Our target was a bacterial DUF4258 domain-containing protein, or possibly one domain of it: MVHRFTEHALRVLEERNILREWVELTIAEPDYEETKPDGTRHYIRSIEAYGSRYLRVVVNERSEPPKIVTVFFDRRVSRRSR

The starting binder was an antibody Fv, with heavy and light variable domains: VH: QVQLQQSDAELVKPGASVKISCKASGYDFTSYMMHWAKQKPEQGLEWIGYINPEIDIIKYNEKFKGKATLTADKSSSTAYMQLNSLTSEDSAVYFCKRGSLNHWGQGTTLTVSS VL: DIQMTQSPASLSVSVGETVTITCRASENIYSYLAWYQQKQGKSPQLLVYAADILADGVPSRFSGSGSGTQYSLKINSLQSEDFGSYYCQHSYGGTRTFGGGTRLEIK

The two are predicted to dock like this:
Amino acid sequence: MVHRFTEHALRVLEERNILREWVELTIAEPDYEETKPDGTRHYIRSIEAYGSRYLRVVVNERSEPPKIVTVFFDRRVSRRSR
Amino acid sequence: QVQLQQSDAELVKPGASVKISCKASGYDFTSYMMHWAKQKPEQGLEWIGYINPEIDIIKYNEKFKGKATLTADKSSSTAYMQLNSLTSEDSAVYFCKRGSLNHWGQGTTLTVSS
Amino acid sequence: DIQMTQSPASLSVSVGETVTITCRASENIYSYLAWYQQKQGKSPQLLVYAADILADGVPSRFSGSGSGTQYSLKINSLQSEDFGSYYCQHSYGGTRTFGGGTRLEIK
Repeated sequence: MVHRFTEHALRVLEERNILREWVELTIAEPDYEETKPDGTRHYIRSIEAYGSRYLRVVVNERSEPPKIVTVFFDRRVSRRSR
Repeated sequence: QVQLQQSDAELVKPGASVKISCKASGYDFTSYMMHWAKQKPEQGLEWIGYINPEIDIIKYNEKFKGKATLTADKSSSTAYMQLNSLTSEDSAVYFCKRGSLNHWGQGTTLTVSS
Repeated sequence: DIQMTQSPASLSVSVGETVTITCRASENIYSYLAWYQQKQGKSPQLLVYAADILADGVPSRFSGSGSGTQYSLKINSLQSEDFGSYYCQHSYGGTRTFGGGTRLEIK
């Protein structure tokens, strides 16, 4: 699990108090998911324990093993342009 | 309380088409993908695909391309799955599922019989 | 397509016993693996995700393990409410495939 994160992503988890379990649950059971033009996979899930805000998890699935590149709460997901 | 209410059981003849509905309530329908799965009593679960109901982005399991067509109607908060060219192999229970685990429809039994 | 081979297909056990169910993927799925429990007439419920993380509210007698192509679900000290069907599912690469399922029957 830990070896799956970039150093940047690990720092973001610590600095923002994002639980690793939220990140893994978002990947496993996303509310929705998409592939971006740069080839990264984006997984999005509402986190009930954090005010039902939407967590976006960005994964480079072209690397072996796949790596979680960044994680953040995406305020724009609750808007119509999602 | 999230609810996914599926249409009633269907008995149809081979070669026909059927459209199964999944009406959502208790949440913002366009904020979650809708998944569909097939379950035969002795063969377990198969994932069919999902639809993003906001912008109609769809992904299919390759096995079901050409068999299943997923659509969504935002105004009625209803997702649909149409199954074409039915055979006895399509007899199963079909579930809709919101993008999180604990929100499944009750299932729709499809029986394809000559 | 990634195939999931689940075993055993069924198992008859007594309360208090320990059960292990296994899944093999046809190729590396990098721990993109979940375990589900389905009671008869009900929808599946998540038990384990990311191969080894327990879902909220799942008793600690359940545990997942594995990596690469080999994964297991273990139930220690089986309880009467644990009977039902169990499925693994991979989600690697944006597609999903379930294992064939294991029916757990109480002896």

Numbering is sequential along each chain. I will call binder residues heavy or light, so any residue without a chain label is the target's.

The site was rich in acidic residues. At the start, the heavy chain met the strand from Asp31 to Glu33, while the light chain covered the helix around Glu24 and Ile27 and the loop from Glu61 to Pro66. Every structure and binding change here came from a prediction model, and none was measured. Each variant was built on the best design so far, the incumbent, and compared with it.

We began with heavy S31L and light Y32H, and per the model, binding moved sharply downward. Heavy Ser31 had only grazed the target, but light Tyr32 had rested against Arg4, Ile27 and Glu61 and hydrogen-bonded to Glu61. A shorter histidine might not span that gap, although the model could not place this variant reliably enough to tell.

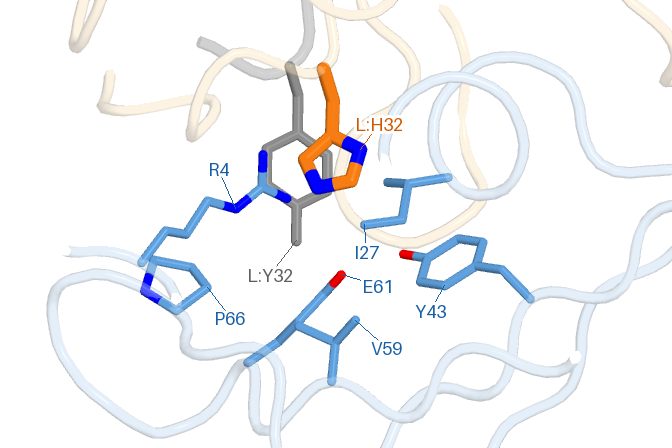
Light Y32H, with the variant laid onto the earlier pose, shows the old side chain in gray, the new in orange, and target residues including Ile27 and Glu61 in blue. Here and below, any dashes link polar atoms that lie close in one sampled model; only those that persist from model to model count as bonds in the text.

Bearing heavy Y32H and light G93L, the binder was predicted to bind much more strongly. Heavy His32 added a hydrogen bond to Asp31, which the tyrosine had merely leaned against. Light Leu93 lay against Glu61 and made a backbone hydrogen bond to it, where glycine had hardly reached. The pose also shifted, bringing heavy Ser100 into hydrogen bonds with Pro30 and Asp31. Neither edit could claim the gain alone, and both entered the new incumbent.

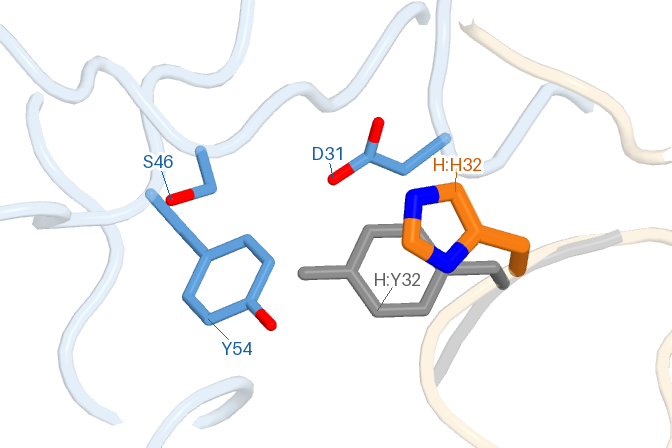
Heavy Y32H is shown with Asp31, Ser46 and Tyr54.

The variant with heavy I57Y and light L93D had far lower predicted affinity. Heavy Tyr57 found no lasting contact, though the isoleucine had only brushed Glu34. Light Asp93 kept the backbone bond to Glu61 but replaced leucine's nonpolar contact with a negative charge beside that glutamate, a likely source of repulsion.

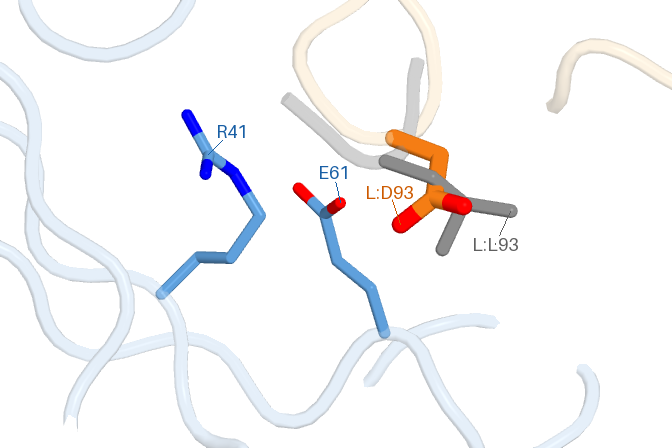
Light L93D is shown with Arg41 and Glu61.

When the binder was modified through heavy Y50K and L101Y, its computed affinity fell steeply. Heavy Tyr50 had lain along Glu33 and hydrogen-bonded to its backbone. Lysine traded that bond for a salt bridge with Glu33, but also brought positive charge near Arg41. Heavy Tyr101 made fuller contact with Arg45, while heavy Ser100 next door lost its bond to Pro30. A new salt bridge was evidently no guarantee of improvement.

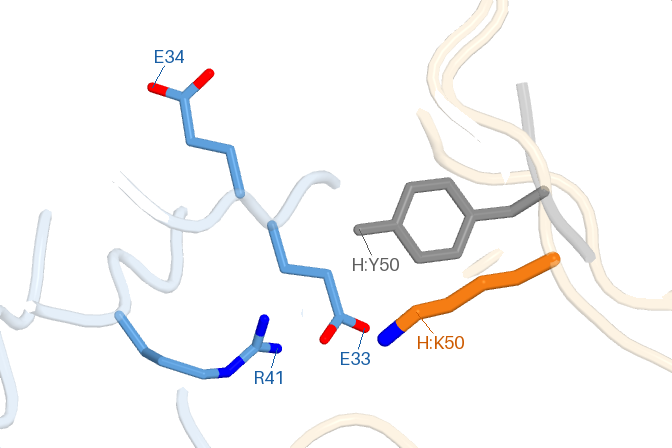
Heavy Y50K is shown with Glu33, Glu34 and Arg41.

With heavy S100I and light Y92Q, predicted affinity dropped a long way. Heavy Ser100 had bonded to both the Pro30 backbone and Asp31. The branched, nonpolar isoleucine did neither, and the pose shifted. Light Gln92 still bonded to the Glu61 backbone but lacked the ring's close contact with that residue, so either edit could have contributed.

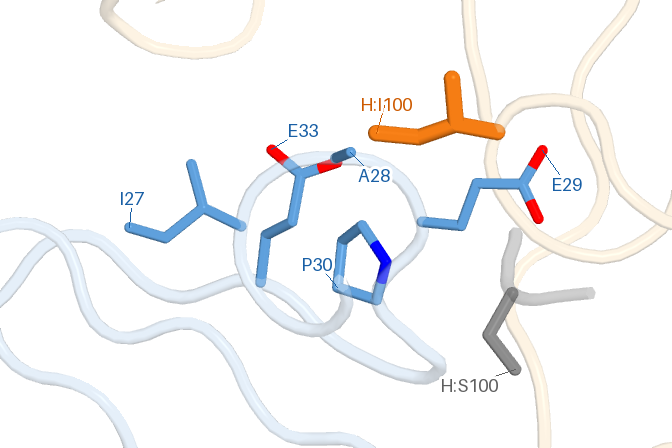
Heavy S100I is shown with Glu29, Pro30 and Glu33, the old binder laid onto the new pose.

Heavy T30N and Y50E, compared with the incumbent, were predicted to reduce affinity. Heavy Asn30 lost the threonine's backbone hydrogen bond to Tyr32 on the target. Heavy Glu50 gave up the tyrosine's hold on Glu33 and set one carboxylate beside another. Both charges had now appeared at heavy position 50 in losing variants, suggesting that a neutral aromatic suited this spot between Glu33 and Arg41.

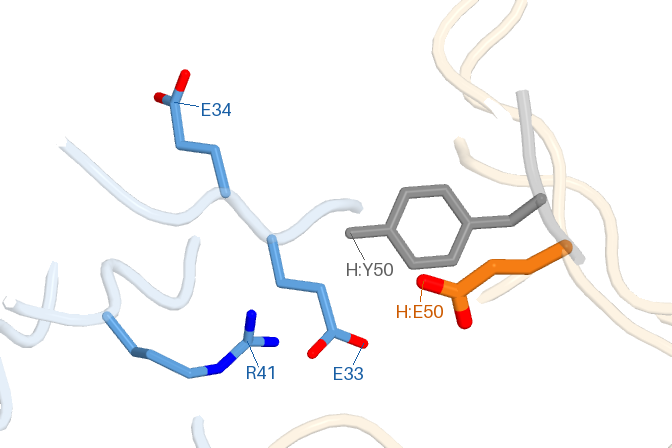
Heavy Y50E is shown with Glu33, Glu34 and Arg41.

After light A50G and I53G, modelled binding moved neither clearly up nor down. Light Ala50 had touched Met1, and light Ile53 had just reached Glu24. The glycines gave up both contacts, so those side chains apparently contributed little. The incumbent stayed.

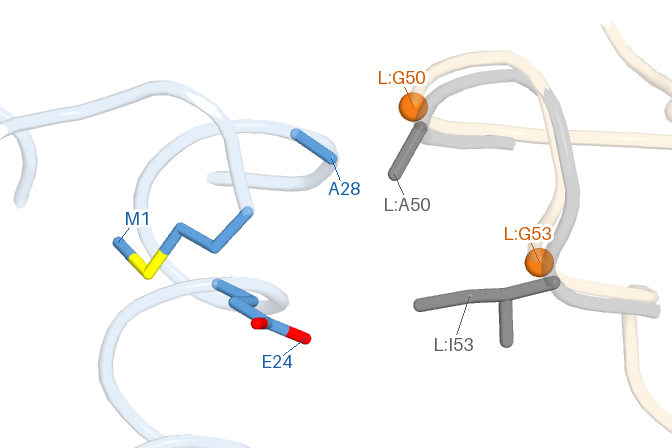
Light A50G and I53G are shown with Met1, Glu24 and Ala28.

Carrying heavy S100A and light Y30N, the binder was expected to bind less strongly. Heavy Ala100 lacked serine's hydroxyl and lost the bonds to both Asp31 and Pro30. Light Tyr30 had spread across Val2, Pro65 and Pro66, with a backbone bond to Val2, whereas asparagine retained only Pro66. Aromatic rings sit well against prolines, and a small amide offers much less surface.

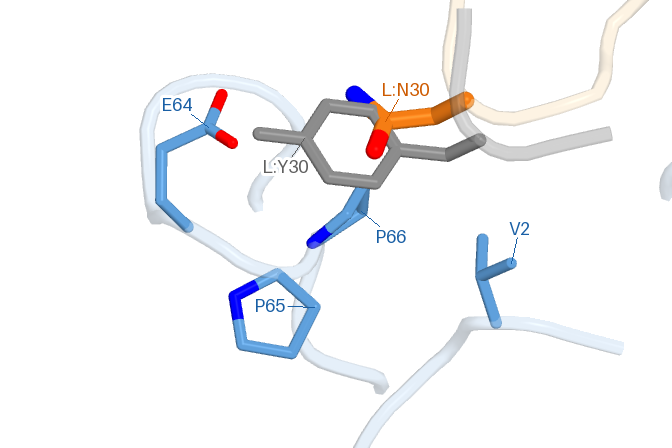
Light Y30N is shown with Val2, Glu64, Pro65 and Pro66.

The variant pairing light Y30N with light L93G had lower predicted affinity. Light Asn30 again held only Pro66. Light Gly93 kept the backbone bond to Glu61 but had no side chain to lay against it, and a new bond from light Asn28 to Glu64 did not compensate. Two losses sharing light Y30N pointed toward the tyrosine's value, though neither isolated it.

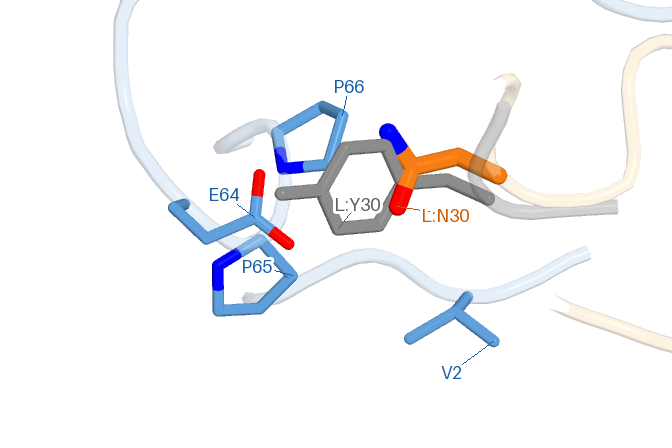
Light Y30N is shown in this variant with Val2, Glu64, Pro65 and Pro66.

Heavy S100G and L101E came next, and computed affinity rose. Heavy Gly100 gave up the bond to Asp31 but kept the backbone bond to Pro30, which alanine and isoleucine had lost. Perhaps that backbone approach mattered more than the hydroxyl. Heavy Glu101 only skimmed Arg45, so its contacts explained little. Elsewhere, heavy Lys97 regained a salt bridge with Glu29, and heavy Tyr50 switched its bond to the Glu33 side chain. Both edits were carried forward.

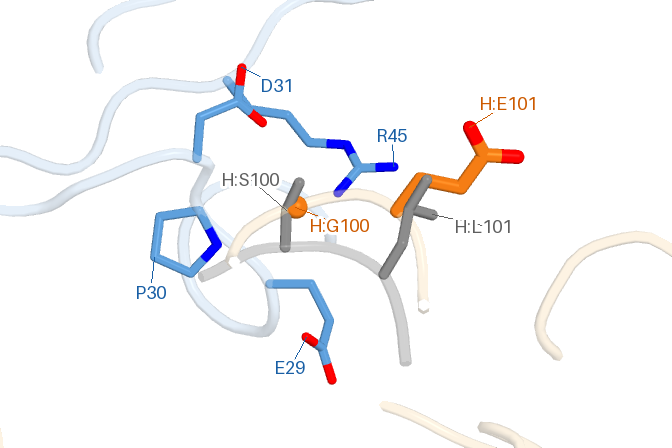
Heavy S100G and L101E are shown with Glu29, Pro30, Asp31 and Arg45.

With heavy S31W and light Y32M, predicted affinity fell heavily. Heavy Trp31 reached Tyr54 and Arg80, making more contact than serine had. But light Met32, with neither ring nor hydroxyl, lost the hydrogen bond to Glu61 and the close fit against Ile27 and Pro66. That looked the likelier cause.

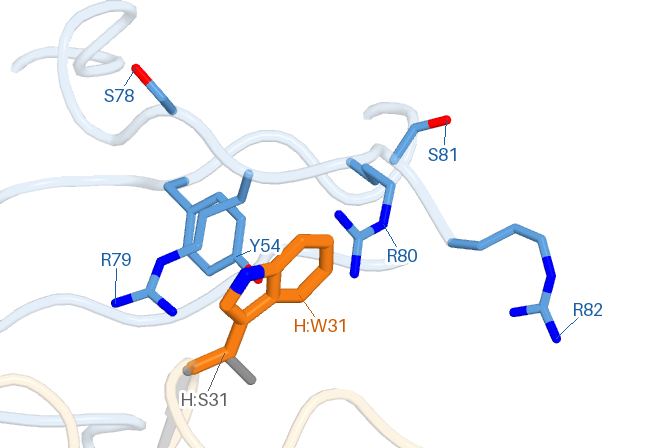
Heavy S31W is shown with Tyr54, Arg80 and Ser81.

Light Y32F and I53P were predicted to reduce affinity greatly relative to the incumbent. Light Phe32 still lay against Ile27 but, lacking the hydroxyl, could not bond to Glu61. Light Pro53 loosened contact with Met1 and Glu24 and may have strained its loop. The result suggested that a ring alone was insufficient at light position 32, though the proline clouded that reading.

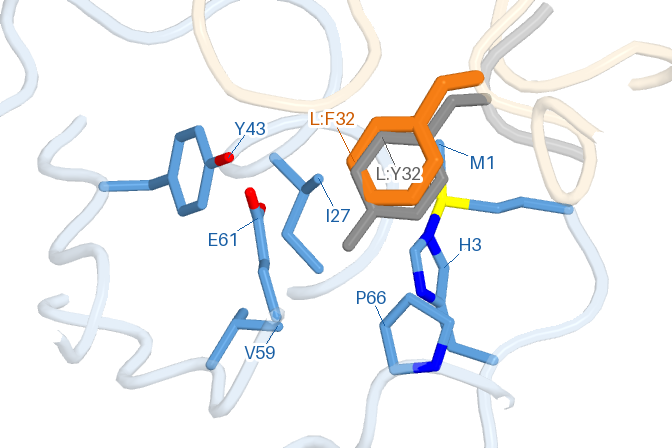
Light Y32F is shown with His3, Ile27, Glu61 and Pro66.

Following heavy G100H and light Y49G, modelled binding moved far downward. Histidine added bulk where heavy Gly100 had approached the Pro30 backbone, and glycine removed the light Tyr49 ring that had covered Glu24, Leu25 and Ala28. No dependable pose emerged, so crowding and lost surface remained conjectures.

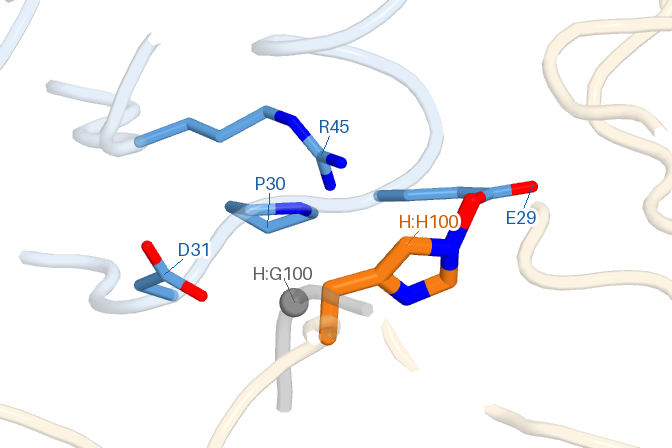
Heavy G100H is shown with Glu29, Pro30, Asp31 and Arg45.

Bearing heavy S31N and light S31D, the binder was predicted to bind about as strongly as before. Heavy Asn31 gained hydrogen bonds to Tyr54 and Ser81, while light Asp31 drew back from Val2. The effects may have cancelled, or both may have been small. Neither edit was kept.

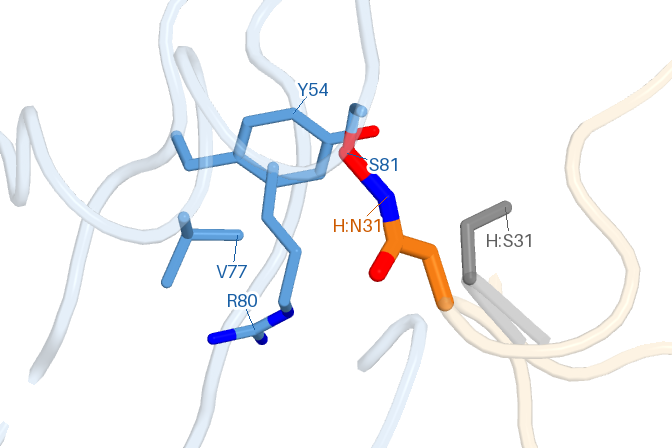
Heavy S31N is shown with Tyr54, Arg80 and Ser81.

The variant with light I53K and S91N had higher predicted affinity. Light Lys53 turned a nonpolar contact with Glu24 into a salt bridge, a natural match for an acidic helix face. Light Asn91 reached the Ile27 backbone with a hydrogen bond, where the shorter serine had made no consistent contact. Heavy Thr30 and Ser31 also gained backbone bonds to the target's Tyr32, although heavy Lys97 lost its salt bridge. The pair, sharing the credit, entered the incumbent.

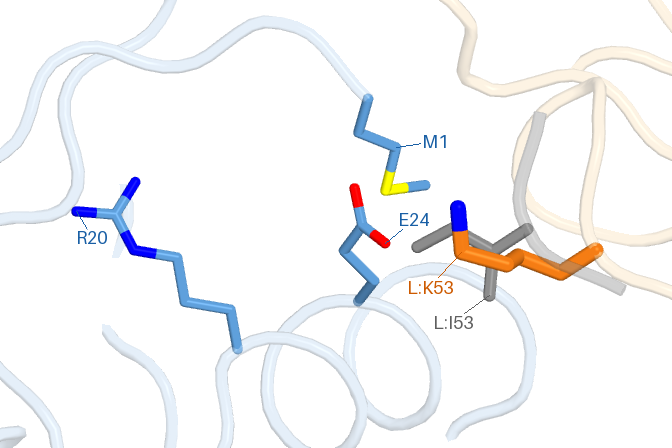
Light I53K is shown with Met1, Arg20 and Glu24.

When light S31R and Y32W were introduced, computed affinity fell sharply. Light Arg31 touched Val2 where serine had touched Met1. Light Trp32 extended to Tyr43 and Val59 but lost the tyrosine's hydrogen bonds to His3 and Glu61, and the heavy chain's bonds to the target's Tyr32 disappeared too. The larger ring apparently could not make up for the hydroxyl.

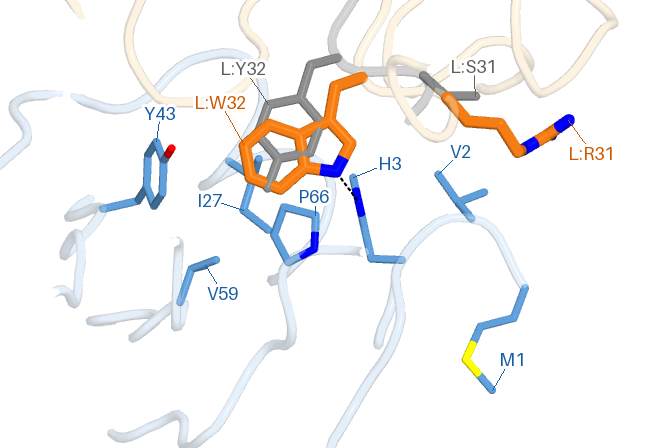
Light Y32W and S31R are shown with Val2, His3, Ile27, Tyr43 and Val59.

The best design overall thus carried heavy Y32H, S100G and L101E with light I53K, S91N and G93L. It was predicted to bind far better than the start, with a confidently modelled interface: VH: QVQLQQSDAELVKPGASVKISCKASGYDFTSHMMHWAKQKPEQGLEWIGYINPEIDIIKYNEKFKGKATLTADKSSSTAYMQLNSLTSEDSAVYFCKRGGENHWGQGTTLTVSS VL: DIQMTQSPASLSVSVGETVTITCRASENIYSYLAWYQQKQGKSPQLLVYAADKLADGVPSRFSGSGSGTQYSLKINSLQSEDFGSYYCQHNYLGTRTFGGGTRLEIK

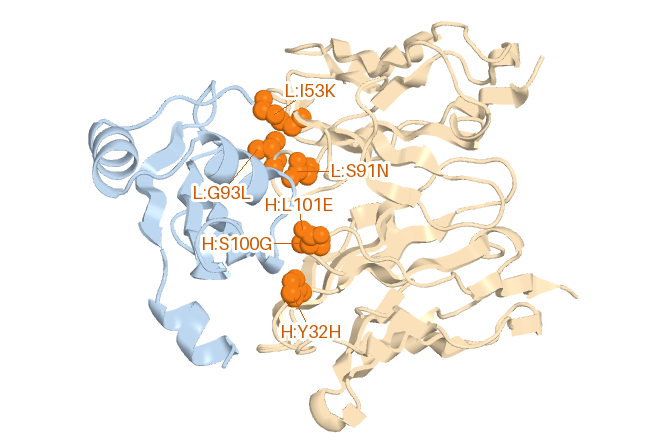
The final complex is shown with the target in pale blue, the binder in pale orange, and side chains that differ from the start as orange spheres.

So what did this target want? Most consistently, the predictions favored tyrosine at light position 32, with its ring against Ile27 and its hydroxyl reaching Glu61. Every variant replacing it fared far worse, although each carried a second edit. Around it, they favored tyrosines at light 30, 49 and 92 to cover the prolines, the helix and Glu61. They also favored leucine at light 93 beside Glu61, asparagine at light 91 for the Ile27 backbone, and lysine at light 53 facing Glu24.

On the heavy side, they favored close backbone contact from Pro30 to Tyr32 of the target, supplied by heavy Thr30, Ser31, Met33 and Gly100. Heavy position 100 did best as glycine, with serine also keeping the Pro30 bond. Heavy His32 lay against Asp31, while Glu33 was held by heavy Tyr50 and a salt bridge from light Arg96. Heavy Glu101 was less certain, since it arrived with the glycine and ended near the like-charged Glu48.

The predictions argued against bulk at heavy 100, either charge at heavy 50, an acid at light 93, and giving up the interface tyrosines at light 30, 32, 49 and 92, even when new contacts appeared elsewhere.